The target is a nuclease.

Target sequence: MVKVAGIDLAGKEKNPTGICILGDKIELFTLYKNDDIIECISDASPQLVAIDAPLMEGEIRVRDVDMELKKYGAMPPTMKSMRELCLRGIDIVKKIPFPVIEVFPTASAKIMGFYEKDYKKMANLLGIKPKNEHEMDAYIAALTGRLYLKGKAIEIGKKEKVVIPLKSARIY

Starting binder sequence: NMTEIERLEAEYDRLEDELVSLWQRYDAVADQGESPANDAEIDRLWAQILVVVEEHTAVERRLREAKARQQ

Backbone model:
Amino acid sequence: MVKVAGIDLAGKEKNPTGICILGDKIELFTLYKNDDIIECISDASPQLVAIDAPLMEGEIRVRDVDMELKKYGAMPPTMKSMRELCLRGIDIVKKIPFPVIEVFPTASAKIMGFYEKDYKKMANLLGIKPKNEHEMDAYIAALTGRLYLKGKAIEIGKKEKVVIPLKSARIY
Amino acid sequence: NMTEIERLEAEYDRLEDELVSLWQRYDAVADQGESPANDAEIDRLWAQILVVVEEHTAVERRLREAKARQQ
Repeated sequence: MVKVAGIDLAGKEKNPTGICILGDKIELFTLYKNDDIIECISDASPQLVAIDAPLMEGEIRVRDVDMELKKYGAMPPTMKSMRELCLRGIDIVKKIPFPVIEVFPTASAKIMGFYEKDYKKMANLLGIKPKNEHEMDAYIAALTGRLYLKGKAIEIGKKEKVVIPLKSARIY
Repeated sequence: NMTEIERLEAEYDRLEDELVSLWQRYDAVADQGESPANDAEIDRLWAQILVVVEEHTAVERRLREAKARQQ
């Protein structure tokens, strides 16, 4: 009974963050405050947390891994909104006692073959009912984390790593 | 008369707007899928993004330092 948490983190608490707890069942949440997010993850006690936020030590910068992901539309971490997201993500990760990987849900969806701009089309295809695009992306994050635990996703990058599905995990 | 901080904030905002514009164009191409033409355009746009990122980061650093010195 392996449980993975997926997080589509917003840069600010006023904006919605998507959470997926992926285990025997799929649970989706829309949360705002850091404390609520941390409590939700801690209560679930997942084996792995997959987060959609750029993680790095030191100065916020464009990373080697961001260059490797450019064909999937990676946003530069140095943009104002991404800088806020990065700082928040680092803070949250420090406060949870579970292993964490960085993921990129758009890349995961494209590699696995079900990417659609309209999240509702992806939700229909995958048979889930997210309330918004953030819950959709959190589910894709959790799914990527589950693939990683099964040896069907790999780390890419040099210093900082992002986990993406192997092309053999393609489902469409 | 604009202060040093006000000038740096204006330049930071201008560069941010340029980055958002470049990123939007790049993201639209990335959504079209893989092809030699799309890959070449992504490389071209990313090269422009990196040039602006360098200047944007330098201004951010100067702004942060100026605010730390301000009394």

All structures and statements about binding here come from computation, not from experiment.

## Candidate 1

D31→N + H56→N + E60→R alters the starting binder, the first template. D31 forms salt bridges with target K110 and K117, H56 grazes target T78 and M79, and E60 pairs with target R83. Predicted affinity falls sharply. N31 keeps only a hydrogen bond to K110, N56 makes no lasting contact, and R60 puts a positive charge beside R83. Lost charge pairing and added repulsion probably both contribute.

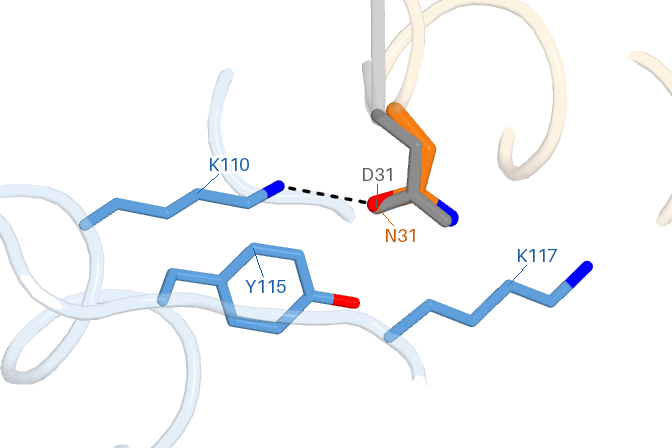
D31→N near target K110, Y115 and K117, with the old side chain gray, the new one orange and target residues blue. The close-ups each come from a single predicted structure, whose polar contacts are dashed; a bond that most other predictions lack is treated as absent in the text.

## Candidate 2

E16→M + I49→P + L50→E + E60→L replaces residues touching target M79 and K80 (E16), P76 (I49, lightly), V62 and M67 (L50), and R83 (E60). The candidate is far less likely to bind, by the model, which cannot place it reliably. Proline may disrupt helix 2, and E50 would bring charge to a nonpolar patch.

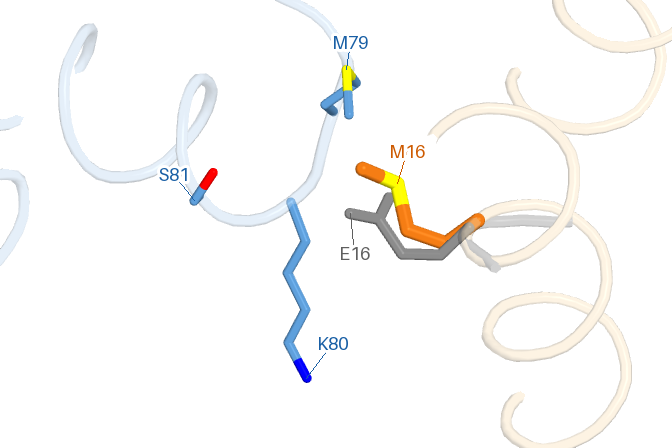
E16→M, laid onto the template's pose, near target M79, K80 and S81.

## Candidate 3

D39→L + L50→M + V59→A + E60→H changes helix 2. D39 and V59 have no steady partners, L50 rests on target V62 and M67, and E60 pairs with target R83. Predicted affinity rises, and this becomes the template.

L39 brushes target K71, M50 keeps V62, and H60 lies against R83. Binder Y12 and D13 gain contacts with target K80, while binder V53 leaves target T78 and binder R64 loses its salt bridge to target E59. Better engagement of K80 may outweigh the losses, but no single mutation can be credited.

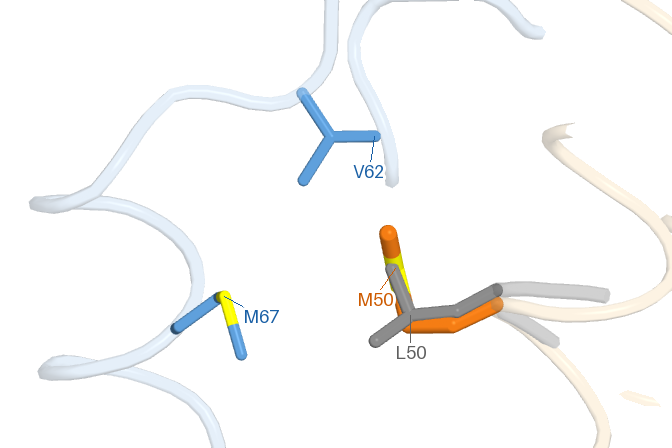
L50→M beside target V62 and M67.

## Candidate 4

In E16→D + L19→Q + V20→L + I42→K, the old residues contact target K80 (E16), M79 (L19 and V20), and K70 and K71 (I42). The result is a large predicted loss. D16 and L20 keep their partners, and Q19 adds a hydrogen bond to target T78. However, K42 disengages, and binder Y26 loses its backbone hydrogen bonds to target G73 and A74. A lysine facing the target's lysines is a plausible cause.

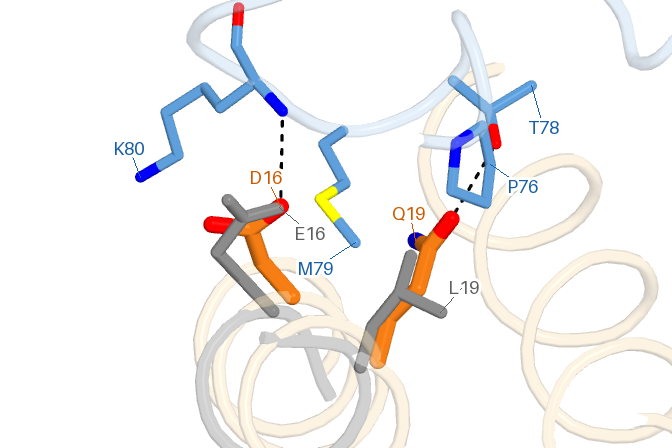
L19→Q and E16→D near target P76, T78, M79 and K80.

## Candidate 5

Y12→F + E16→R + Y26→H + E34→K affects Y12 and E16 at target K80, Y26 at target K70, G73 and A74, and loop residue E34 at target K71. The candidate is predicted to bind much worse, and its placement is uncertain. Both charge reversals would face lysines, which suggests repulsion.

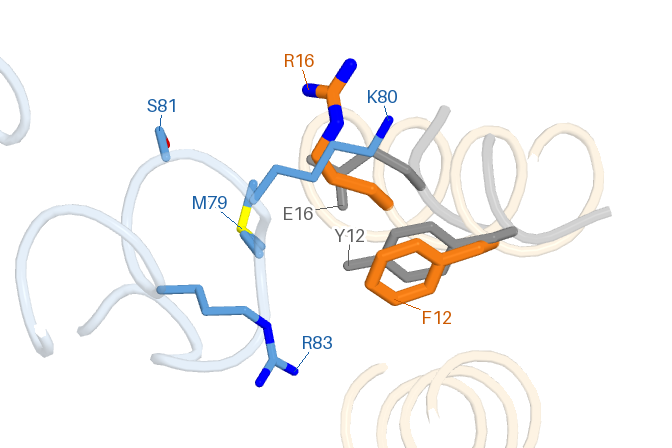
E16→R and Y12→F, laid onto the template's pose, near target M79, K80, S81 and R83.

## Candidate 6

E16 and A30 hydrogen-bond to target K80 and K110, respectively, and I49 skims target P76. Together, E16→I + A30→Y + I49→Q is expected to reduce affinity greatly. No dependable binding arrangement emerges. Isoleucine's side chain cannot hydrogen-bond, and tyrosine may crowd the alanine's site, but these explanations are tentative.

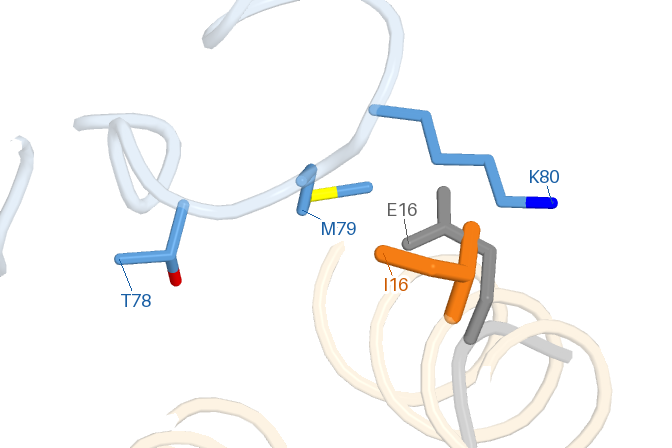
E16→I, laid onto the template's pose, near target T78, M79 and K80.

## Candidate 7

E16→S + Y26→Q + L39→N + R62→A replaces E16 at target K80, Y26 at target K70, G73 and A74, L39 near target K71, and the unengaged R62. Predicted affinity falls steeply. S16 and Q26 make only glancing contacts, and N39 has no steady partner. Binder A30 and D31 also lose hydrogen bonds to target K110 and Y115. These scattered losses appear to outweigh new backbone hydrogen bonds from binder W23.

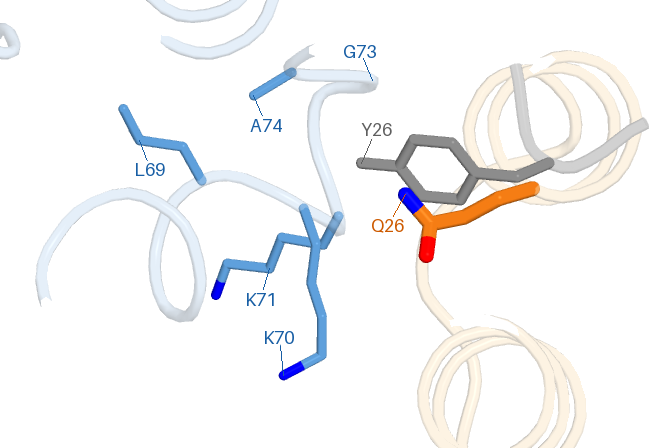
Y26→Q near target K70, K71, G73 and A74.

## Candidate 8

L19→Y + E34→D + D43→S changes L19 against target M79, E34 against target K71, and D43, which forms a salt bridge with target K70. By the model, binding becomes much less likely, and no trustworthy complex results. Serine cannot supply the charge for K70, and the bulk of Y19 may add to the cost.

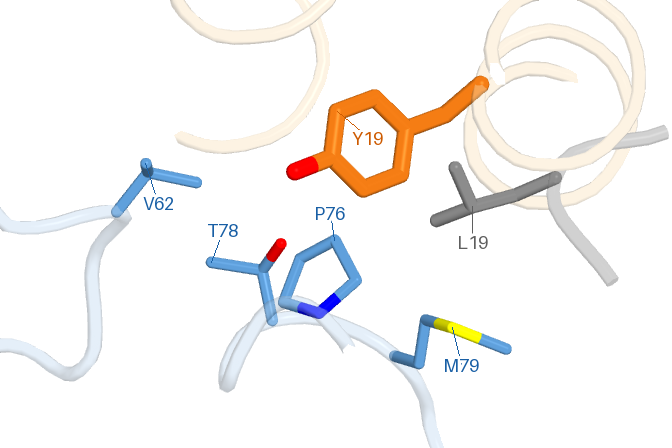
L19→Y near target V62, P76, T78 and M79.

## Candidate 9

E16→D + E34→K + I42→L revisits the partners of target K80 (E16), K71 (E34 and I42) and K70 (I42). A large predicted loss follows. D16 preserves the K80 contacts, but K34 and L42 both disengage, and binder W23 and Y26 lose contacts too. K71 may repel K34, and leucine's different branching may fit position 42 poorly.

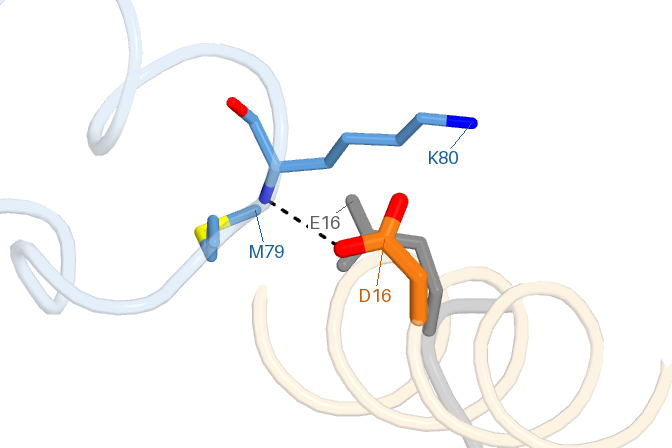
E16→D beside target M79 and K80.

## Candidate 10

D43→M alone replaces the helix 2 aspartate paired with target K70. Predicted affinity falls drastically, and the model no longer settles on a reliable pose. Methionine offers lysine no opposite charge, so this isolated mutation suggests that the salt bridge anchors the interface.

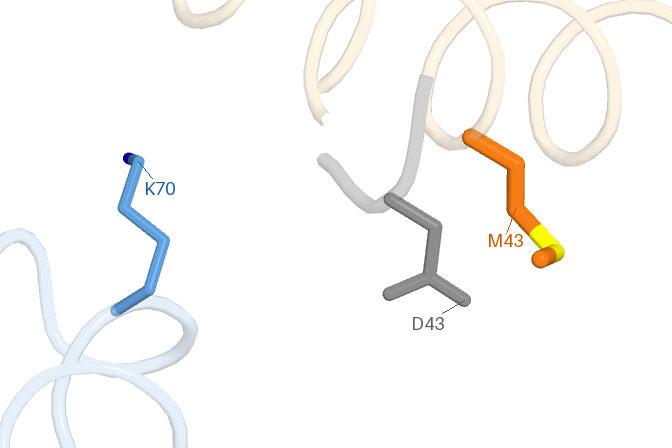
D43→M beside target K70.

## Candidate 11

E16→Y + I42→Q + V53→N + H60→W alters residues touching target K80 (E16), K70 and K71 (I42), V62 (V53) and R83 (H60). This combination is predicted to bind far worse. Its position on the target is unresolved, leaving the cause unclear, although polar amides may be poor substitutes for the nonpolar I42 and V53.

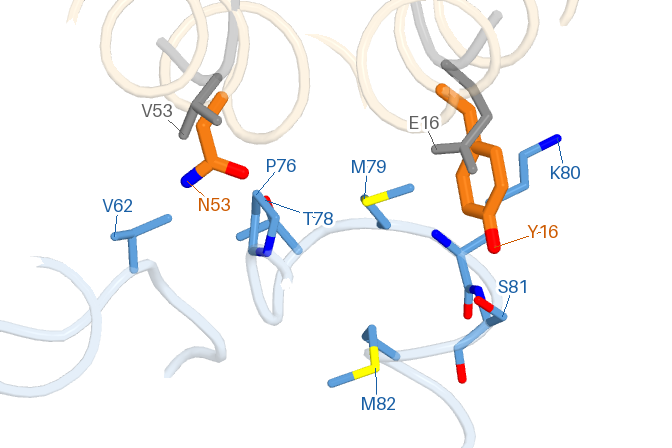
E16→Y and V53→N, laid onto the template's pose, near target V62, T78, M79 and K80.

## Candidate 12

E16→I + V20→I + I42→D + W46→Y changes contacts with target K80 (E16), M79 (V20), K70 and K71 (I42), and M67 and K70 (W46). It is expected to reduce affinity severely. The binder adopts a different pose, with I16 on target T30, I20 near target Y32 and N132, and Y46 on target K14. The mutations apparently spoil the fit to the original site.

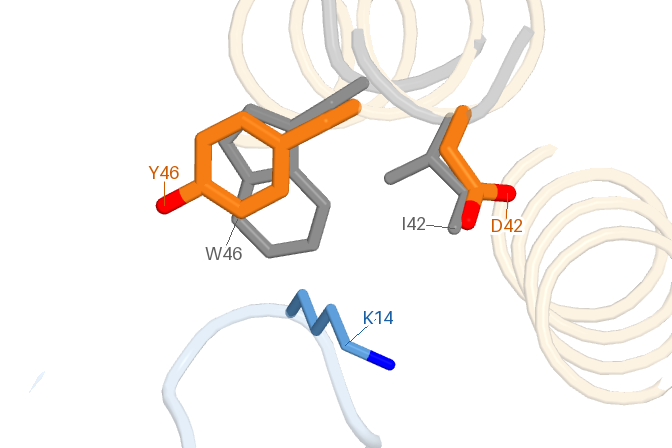
W46→Y and I42→D near target K14, with the old binder laid onto the new pose.

## Candidate 13

In W23→Y + I49→F + H60→E, W23 covers target M75, P76 and M79, I49 lightly meets P76, and H60 adjoins target R83. The model predicts a large loss. Y23 gives up P76 but hydrogen-bonds to the backbone of target G73, F49 reaches P76 and M79, and E60 touches R83 without regaining its salt bridge. These contacts do not clearly explain the loss.

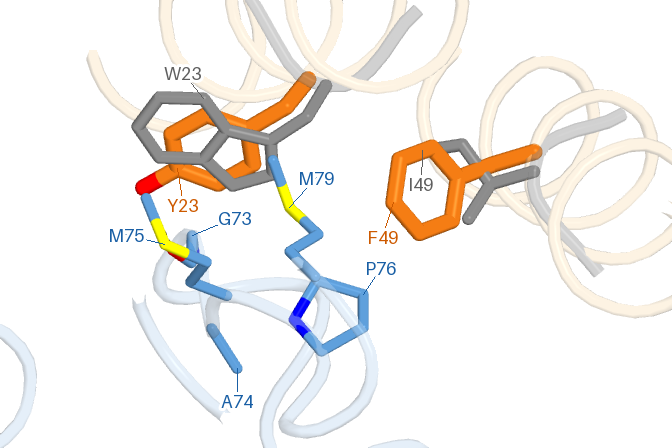
W23→Y and I49→F near target G73, M75, P76 and M79.

## Candidate 14

E16→D + E34→Q + I49→M modifies the residues at target K80, K71 and P76, respectively. The candidate is predicted to bind better and becomes the template.

Each new residue keeps its predecessor's partner. Binder W23 adds a hydrogen bond to the backbone of target A74, and binder W46 also reaches A74, suggesting a closer fit. The source of the gain is not isolated, but D16 now looks unlikely to have been the main problem in candidates 4 and 9.

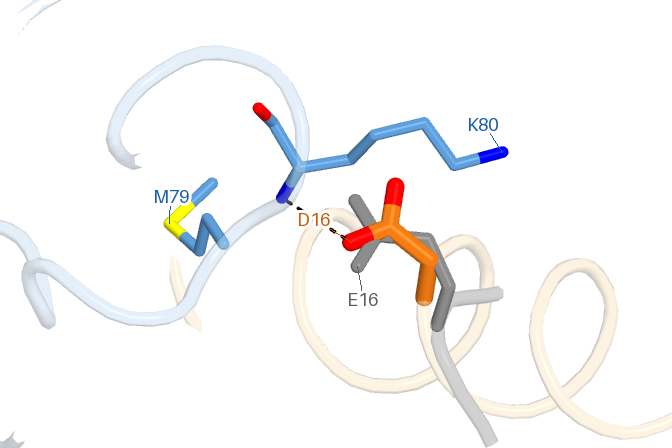
E16→D next to target M79 and K80.

## Candidate 15

I42→T + W46→E + R64→K replaces I42 at target K70 and K71, W46 across target D66, M67, K70 and A74, and R64, which grazes target E59. Predicted affinity falls a long way, with no credible pose remaining. Glutamate would remove the tryptophan's broad surface and place a like charge near D66, probably a major cost.

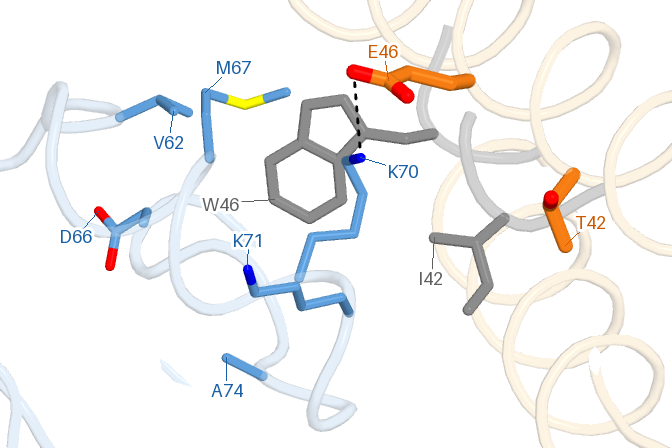
W46→E and I42→T near target D66, M67, K70, K71 and A74.

## Candidate 16

Y26→L changes a helix 1 tyrosine that hydrogen-bonds to the backbone of target K70, G73 and A74. The mutation is expected to enhance affinity and is carried into the template.

L26 simply rests against G73. Binder W23 gains a hydrogen bond to the G73 backbone but leaves target M79, binder A30 meets target Y72, and binder W46 trades A74 for target V62. The tyrosine's hydrogen bonds are thus dispensable in the model, and a smaller nonpolar residue may let its neighbours settle better.

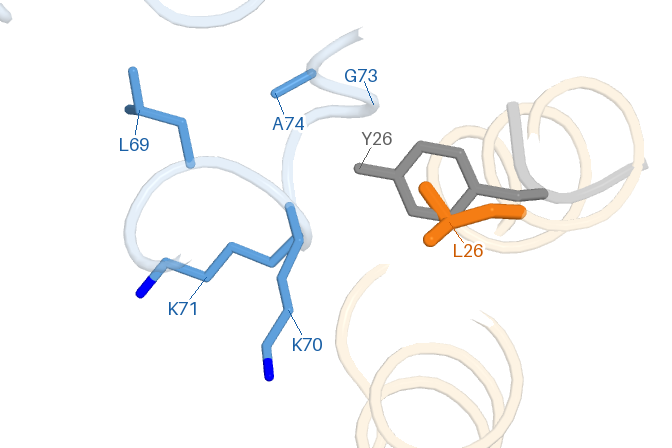
Y26→L near target K70, K71, G73 and A74.

## Candidate 17

M49→E alters the methionine now lying against target P76. The candidate is much less likely to bind, by the model. E49 only skims P76. Binder W23 gains contact with P76 but loses its hydrogen bond to target A74, and binder L26 leaves target G73. A carboxylate probably suits the nonpolar proline ring poorly.

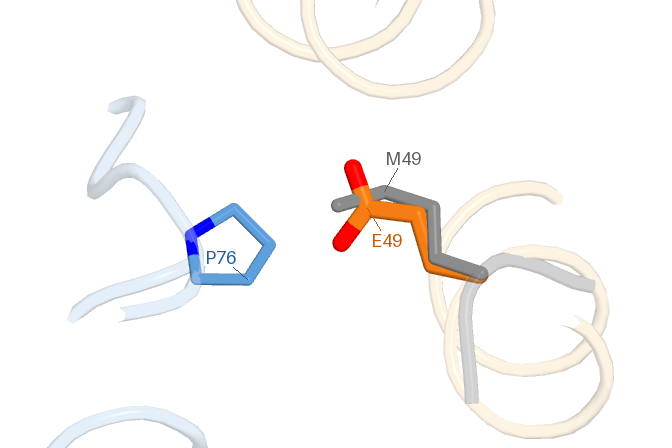
M49→E beside target P76.

## Candidate 18

T57→S trims a helix 2 residue that lightly contacts target T78. Predicted affinity is essentially unchanged, and the template keeps T57. S57 makes the same faint contact, while binder L19 gains one with target P76. The threonine's methyl group seems to contribute little at this edge.

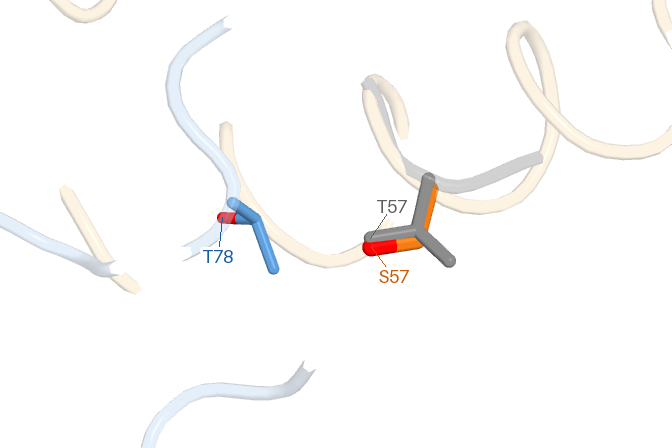
T57→S beside target T78.

## Final design

Candidate 16 is the best design overall. It carries E16→D + Y26→L + E34→Q + D39→L + I49→M + L50→M + V59→A + E60→H, is predicted to bind far better than the starting binder, and has a confidently modelled interface.

Final sequence: NMTEIERLEAEYDRLDDELVSLWQRLDAVADQGQSPANLAEIDRLWAQMMVVVEEHTAAHRRLREAKARQQ

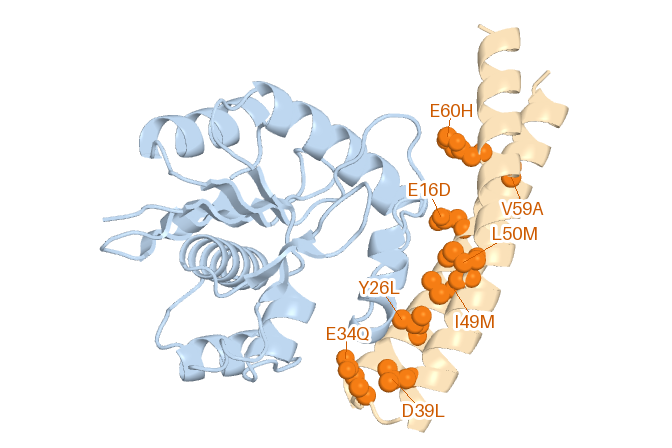
The final complex, with the target pale blue, the binder pale orange and side chains that differ from the start as orange spheres.

The predictions favor a binder that combines acidic partners for the target's lysines with nonpolar coverage of the surface between them. The best-supported charge pair is binder D43 with target K70. Binder D31 also pairs with target K110 and K117, and binder D13 and D16 engage target K80.

On helix 1, the favored design places L19 and V20 against target M79, W23 against target M75 and the G73–A74 backbone, and leucine rather than tyrosine at position 26. On helix 2, I42 lies along target K70 and K71, W46 spans target V62, D66, M67 and K70, and M50 and V53 cover V62. Position 49 appears to suit a medium-sized nonpolar side chain facing target P76.

The model disfavors replacing D43 with methionine or putting glutamate at position 49. Evidence from combined mutations also argues against positive charges at binder positions 16, 34, 42 and 60, proline within helix 2, and replacing W23, I42 or W46.